Designing a nanobody against an acidic patch

How does a protein grip a surface covered in carboxylates? Acidic side chains are comfortable in water, so a binder that covers them must offer hydrogen bonds or positive charge in return. This site also includes nonpolar helix residues and a glycine loop, where the backbone itself is exposed. It belongs to the nucleoid-associated protein HKBW3S06_00857 of Candidatus Hakubella thermalkaliphila.

Target sequence: MNGNVIKMMGQLKKMQKEVARIQEELSRESFVATSGGGTVRVSVNGNQEVVEVTIDPAALNPEDAEILQDMLVVAINEAMDQSRQAYARKMGDLTASLGLPPGIL

Starting nanobody: QVQLQESGGGLVQAGGSLRLSCAASGITFPIRAMAWYRQTPGKQRERIAIIFRSNNTIYVDSVKGRFTISRDDAKNTMYLQMNSLIPEDTAVYYCNLYVSKKDDYLPFWGRGTQVTVSS

Here is the predicted structure of the unmutated complex.
Amino acid sequence: MNGNVIKMMGQLKKMQKEVARIQEELSRESFVATSGGGTVRVSVNGNQEVVEVTIDPAALNPEDAEILQDMLVVAINEAMDQSRQAYARKMGDLTASLGLPPGIL
Amino acid sequence: QVQLQESGGGLVQAGGSLRLSCAASGITFPIRAMAWYRQTPGKQRERIAIIFRSNNTIYVDSVKGRFTISRDDAKNTMYLQMNSLIPEDTAVYYCNLYVSKKDDYLPFWGRGTQVTVSS
Repeated sequence: MNGNVIKMMGQLKKMQKEVARIQEELSRESFVATSGGGTVRVSVNGNQEVVEVTIDPAALNPEDAEILQDMLVVAINEAMDQSRQAYARKMGDLTASLGLPPGIL
Repeated sequence: QVQLQESGGGLVQAGGSLRLSCAASGITFPIRAMAWYRQTPGKQRERIAIIFRSNNTIYVDSVKGRFTISRDDAKNTMYLQMNSLIPEDTAVYYCNLYVSKKDDYLPFWGRGTQVTVSS
């Protein structure tokens, strides 16, 4: 078996292990955003899944449905962006530590 | 362009009252909600009151029963009546507007107005 192939397979396995570790850490993290100054609150995990949506019950009025919907969109997108940024930052740290080009992951 | 001007702050003794104003100019669409925030040094801005187009209002617990938010749509002006002030109310107070035509959000801040409550 070629010694360069063996070294490459070892480096790949090491990278796969680190990616799995980072993803597990991200699955336990919470990324929270609010809109309307706390009227709505959205929590997203590191797998970009919405975990919780909270609406202040005092805000529940049929006449305000459109602005509540707008607030939800803002909070969801902001929490999702935080989740994506955390993933990108941790993967960027990994690629740097392995001597890999930025953005390969 | 939309501009916000907070006013009415000042120095007041504990137990006193102040009325804050927020004048908005450049508004081309109906205001859907208006809110008051406050900020102490080193902390994030906290929304303390919001009034919706429906006139439904929400207050944080620390100001309920003491503060009243209101609005005058004809003047594009919002008010915060602050009664029974305590030293913990000392902060810079900001207003914010929620104006949307296409679900665009316009989070913008003025300079704020300082409220200082002495014991």

Every structure and binding verdict here comes from computation, not measurement. Numbering runs sequentially along each chain rather than following an antibody scheme. Swaps are always in the binder, and each mutant is built on and compared with the working design, the best so far.

1. Binder Ala33 grazes the target's Ile67, while Tyr105 rests on its Asp70 and Val74. Is there a binding penalty from Ala33Val with Tyr105Val? Result: Yes, a large one is predicted, and no reliable pose emerges. Valine may be too short to replace the ring, though either swap could be responsible.

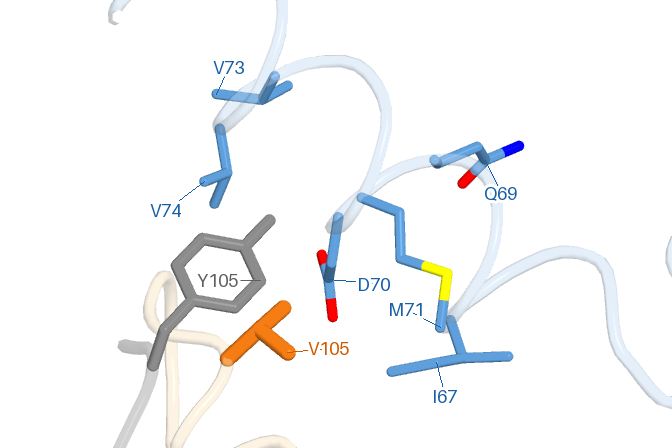
Tyr105Val near the target's Asp70 and Val74, with the old side chain gray, the new one orange and target residues blue. In every panel, a dashed line is a polar contact in that particular model; some don't hold up in repeat predictions, and the text doesn't count them.

2. Binder Arg32 forms salt bridges with the target's Glu66 and Asp70, and Phe52 lies against its Ala59, Asp64 and Ile67. Would you expect Arg32Glu with Phe52Met to help? Result: No, they should hinder engagement severely. The complex cannot be modelled with confidence. Charge reversal beside two acids is a likely cause, although an aromatic ring is also lost.

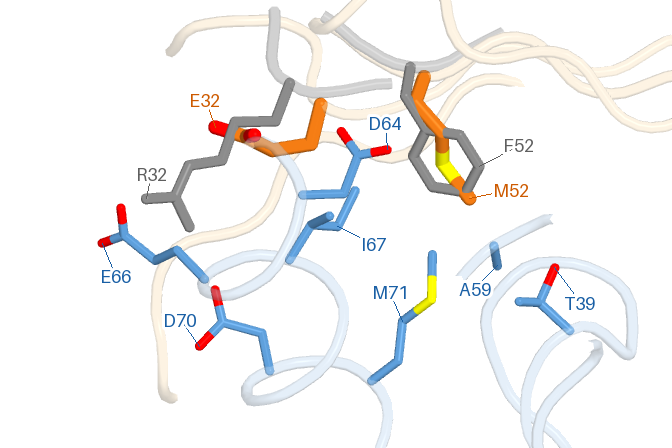
Arg32Glu and Phe52Met with the target's Ala59, Glu66, Ile67 and Asp70.

3. Binder Arg53 brushes the target's Asp64, while Ser54 hydrogen-bonds to that acid and touches Glu63. Should we worry about Arg53Ile with Ser54Asn? Result: Yes, binding is predicted to worsen sharply, leaving no dependable pose. Removing a positive charge and replacing a small hydroxyl may both suit this acidic loop poorly.

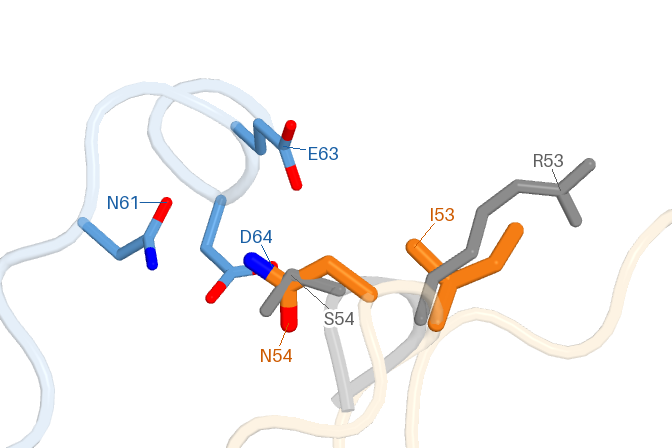
Arg53Ile and Ser54Asn, overlaid on the earlier pose, by the target's Glu63 and Asp64.

4. Binder Tyr98 covers the target's Gly36, Ile67 and Met71, Ser54 bonds to its Asp64, and Asp103 has no lasting partner. Do Ser54Val, Tyr98Asp and Asp103Tyr compromise binding? Result: Yes, badly, in the prediction, and the binder's placement becomes uncertain. Valine cannot supply the hydroxyl's bond, and aspartate seems a poor cover for a nonpolar patch.

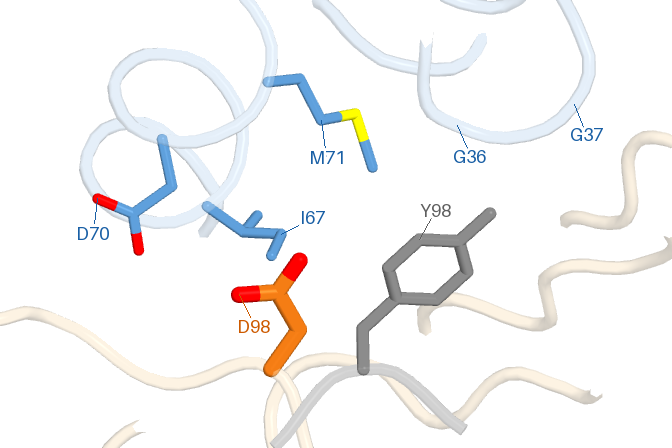
Tyr98Asp beside the target's Gly36, Ile67 and Met71.

5. Binder Ser54 and Asn56 hydrogen-bond to the target's Asp64 and Ala58 backbone, respectively. Any penalty from Ser54Val with Asn56Ile? Result: Yes, a heavy computed penalty, with no trustworthy pose. Neither new side chain can hydrogen-bond, which plausibly loosens this binder loop, CDR2.

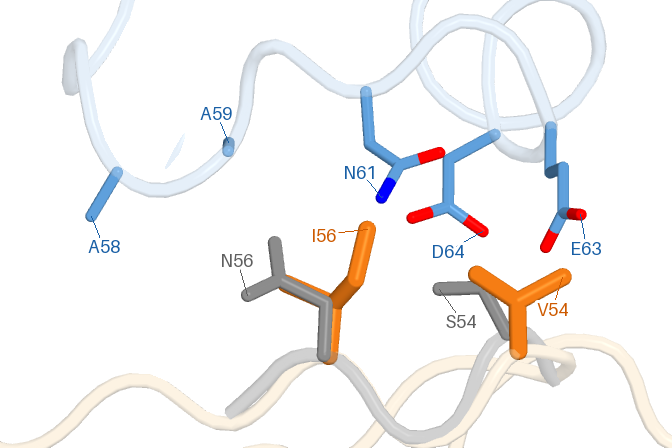
Ser54Val and Asn56Ile, overlaid on the earlier pose, near the target's Ala58 and Asp64.

6. Binder Arg53 only skims the target's Asp64, and Lys102 has no steady contact. Should Arg53Lys with Lys102Arg help engagement? Result: Yes, they are predicted to help, and both enter the working design. Lys53 makes a backbone hydrogen bond with the target's Asp64, while Arg102 remains unpartnered. Both charges survive, so the gain may reflect a better-seated CDR2.

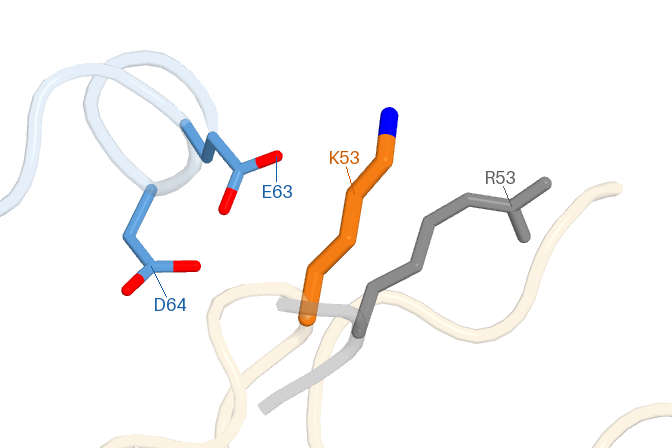
Arg53Lys beside the target's Glu63 and Asp64.

7. Neither binder Ile31 nor Asp103 touches the target steadily. Need we worry about Ile31Asn with Asp103Gly? Result: Yes, predicted binding worsens. Asn31 finds no partner, and Gly103 just reaches the target's Ser35, Asp70 and Val74. Binder Arg32 loses its salt bridge to the target's Glu66 and its contact with Ile67, suggesting that swaps outside the interface can shift the loops within it.

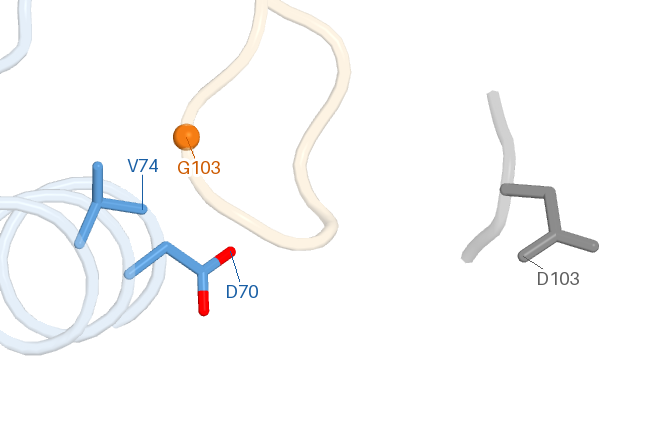
Asp103Gly, with the old binder overlaid on the new pose, near the target's Asp70 and Val74.

8. Binder Phe52 sits on the target's Ala59, Asp64 and Ile67, Ile58 on its Asp56 and Ala58, and Tyr105 now lightly on its Ile67 and Asp70. Do Phe52Tyr, Ile58Ser and Tyr105Phe compromise binding? Result: Yes, the predicted loss is large, and no convincing pose remains. An added hydroxyl at 52 may fit poorly, but three simultaneous swaps leave the cause open.

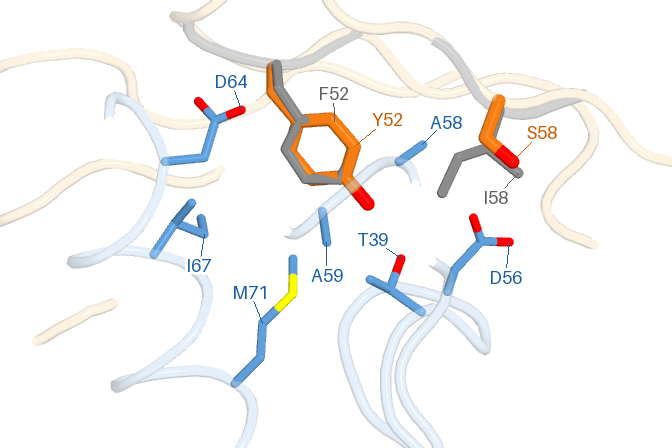
Phe52Tyr and Ile58Ser, overlaid on the earlier pose, near the target's Asp56, Ala59 and Ile67.

9. Binder Ser54 now nestles against the target's Asn61 and Glu63 and bonds twice to Asp64, while Tyr98 covers its Gly36, Ile67 and Met71. Is there a cost to Ser54Asn with Tyr98Arg? Result: Yes, a steep predicted cost, with the pose unresolved. Even on an acidic target, arginine may be unsuited to a nonpolar patch, and asparagine may crowd the serine's niche.

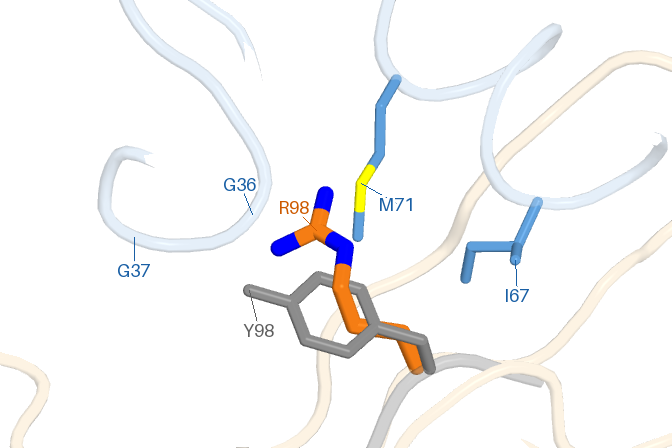
Ser54Asn's companion swap Tyr98Arg, overlaid on the earlier pose, by the target's Gly36, Ile67 and Met71.

10. Binder Ile50 grazes the target's Gly36, Thr39 and Met71, and Phe52 contacts its Ala59, Asp64 and Ile67. Would you expect Ile50Thr with Phe52Tyr to help? Result: No, engagement should suffer greatly, and the model settles on no firm pose. Both swaps add hydroxyls near nonpolar surface, where they may lack partners.

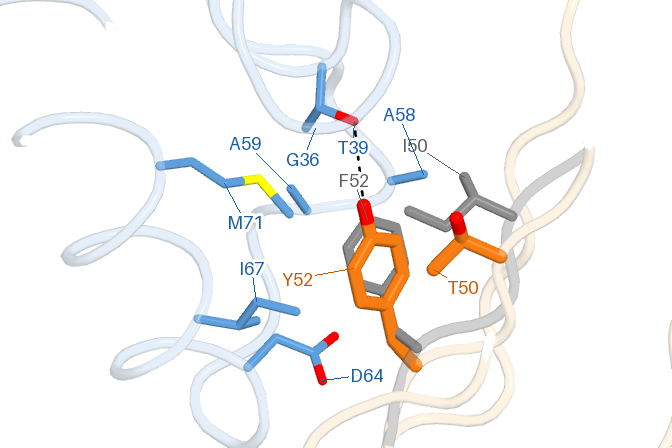
Ile50Thr and Phe52Tyr with the target's Thr39, Ala59, Ile67 and Met71.

11. Binder Asn56 bonds to the target's Ala58 backbone, Ile50 skims its Gly36, Thr39 and Met71, and Tyr105 its Ile67 and Asp70. Should Ile50Val, Asn56Leu and Tyr105Gln worry us? Result: Yes, predicted binding falls steeply, without a credible pose. Leucine, like isoleucine earlier, cannot make the asparagine's hydrogen bond, which may explain part of the loss.

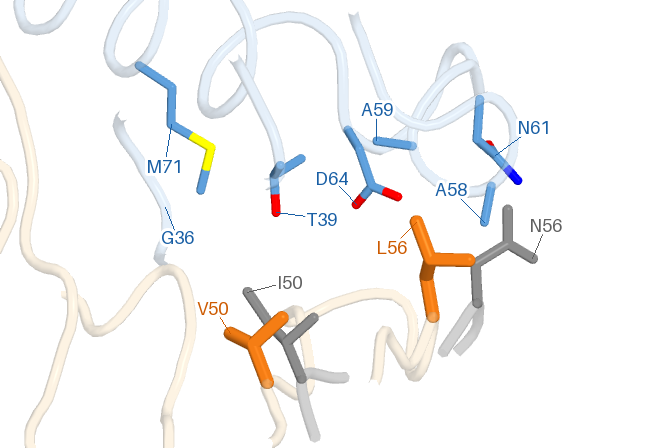
Ile50Val and Asn56Leu near the target's Thr39, Ala58 and Met71.

12. Binder Arg32 pairs with the target's Glu66 and touches Ile67, while Tyr105 brushes its Ile67 and Asp70. Do Arg32Tyr and Tyr105Val compromise binding? Result: Yes, greatly, by prediction. Tyr32 keeps only the Ile67 contact, and Val105 has no steady one. Binder Lys101 takes over the salt bridge to the target's Glu66, and Arg47 and Ile58 gain contacts, but these apparently cannot make up for the lost charge and ring.

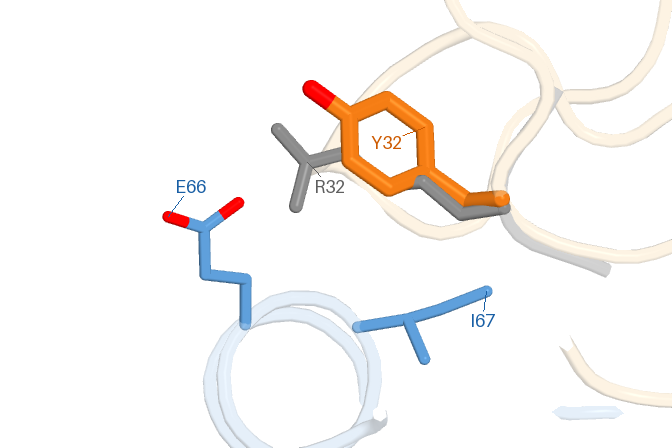
Arg32Tyr beside the target's Glu66 and Ile67.

13. Binder Lys53 has its backbone bond with the target's Asp64, and Tyr105 lightly touches its Ile67 and Asp70. Any penalty from Lys53Arg with Tyr105Ile? Result: Yes, a penalty is predicted. Arg53 merely grazes the target's Glu63 and Asp64, and Ile105 loses contact. Binder Ile58 gains the target's Ala59, but Tyr98 slips off its Ile67. The vanished hydrogen bond fits a preference for lysine at 53, without proving it.

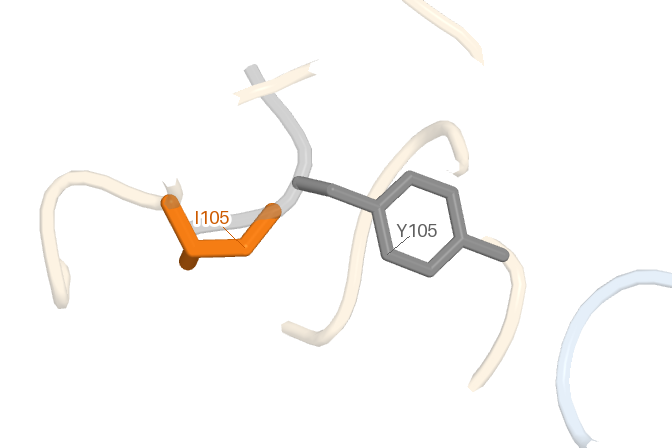
Tyr105Ile, with the old binder overlaid on the new pose and no target residue near enough to draw.

14. Binder Lys101 leans on the target's Asp70, which Tyr105 also brushes, along with Ile67. Would you expect Lys101Arg with Tyr105Ser to help? Result: No, predicted engagement is about the same, and the working design stands. Arg101 forms a salt bridge and a backbone hydrogen bond with the target's Asp70 and reaches Val73, while Ser105 has no steady partner. A gain at one position may offset a loss at the other.

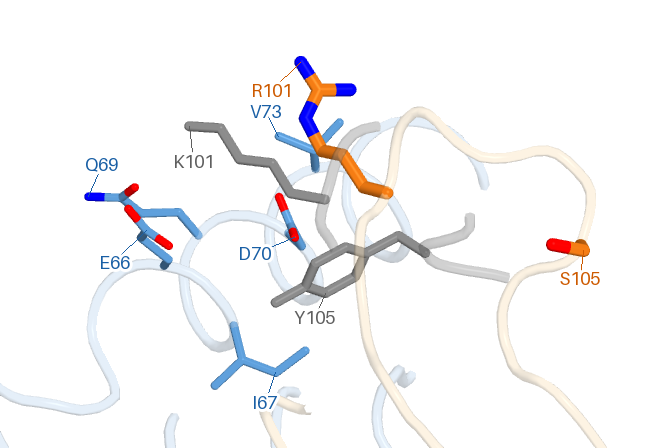
Lys101Arg and Tyr105Ser near the target's Asp70 and Val73.

15. Binder Ile58 lies against the target's Asp56 and Ala58, and Asp104 makes no lasting contact. Should we worry about Ile58Ser with Asp104Ser? Result: No, they should enhance binding, and both are kept. Ser58 hydrogen-bonds to the target's Asp56, and binder Phe52 gains contact with its Ala58. A hydroxyl probably suits that carboxylate better than a hydrocarbon does, and shedding a negative charge may also help. Ile58Ser appeared in mutant 8 too, so its companions may explain that loss.

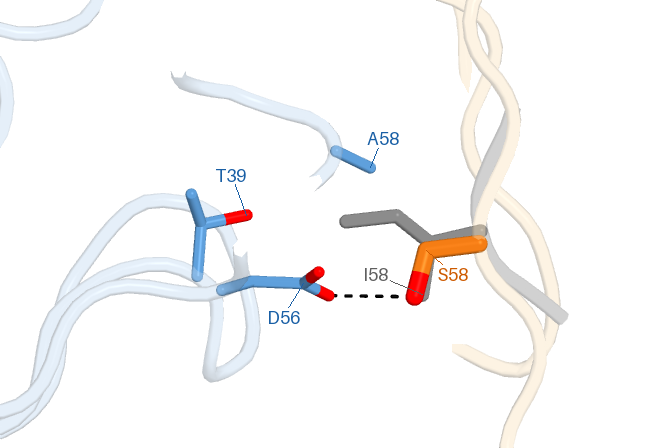
Ile58Ser beside the target's Thr39, Asp56 and Ala58.

16. Binder Ile31 and Val99 lack steady contacts, and Lys101 now only grazes the target's Asp70. Do Ile31Asn, Val99Glu and Lys101Arg compromise binding? Result: No, they are a predicted improvement, and all three are kept. Arg101 bridges the target's Glu66 and Asp70 and hydrogen-bonds to Gln69. Binder Arg102 and Asn31 also reach the target's Glu66, as Arg32 withdraws. Glu99 touches the target's Val74 but sits near the like charge of its Glu78. The arginine network is a plausible source of the gain, though no mutant isolates it.

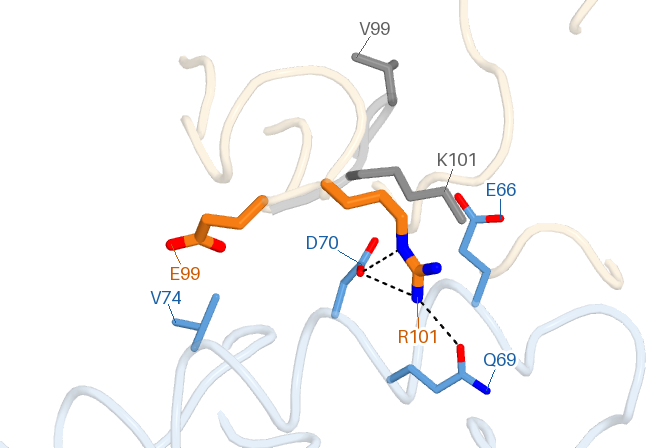
Val99Glu and Lys101Arg with the target's Glu66, Gln69, Asp70 and Val74.

Mutant 16 is the overall best, with a confidently modelled interface and far better predicted binding than the start. It carries Ile31Asn, Arg53Lys, Ile58Ser, Val99Glu, Lys101Arg, Lys102Arg and Asp104Ser.

Final nanobody: QVQLQESGGGLVQAGGSLRLSCAASGITFPNRAMAWYRQTPGKQRERIAIIFKSNNTSYVDSVKGRFTISRDDAKNTMYLQMNSLIPEDTAVYYCNLYESRRDSYLPFWGRGTQVTVSS

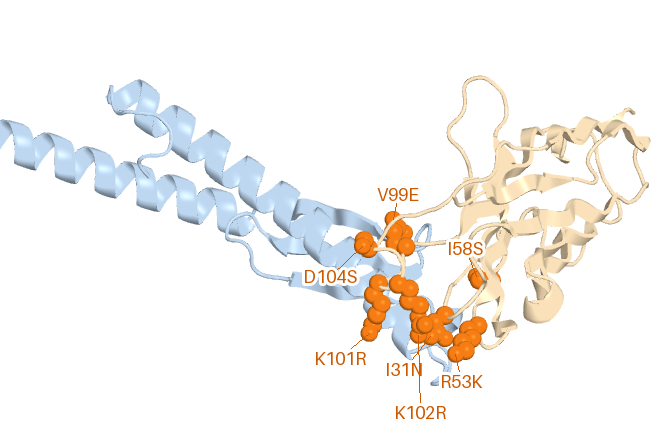
The final complex, with the target pale blue, the binder pale orange and side chains that differ from the start as orange spheres.

So what does this target want? Since swaps always came in groups, each preference is an inference. The predictions favor positive charge facing the target's Glu66 and Asp70, supplied first by binder Arg32 and finally by Arg101 and Arg102. They favor aromatic cover for the nonpolar centre, with binder Phe52 over the target's Ala59, Ile67 and Met71, and Tyr98 over its Gly36, Gly37 and Met71.

Around that centre they favor hydrogen bonds: binder Lys53 and Ser54 to the target's Asp64, Asn56 to its Ala58 backbone, Ser58 to its Asp56, Tyr105 to its Asp70, and framework Arg47 to its glycine loop and Thr39. They argue against an acid at binder position 32, either charge at 98, an extra hydroxyl at 52, larger side chains at 54 and nonpolar ones at 56.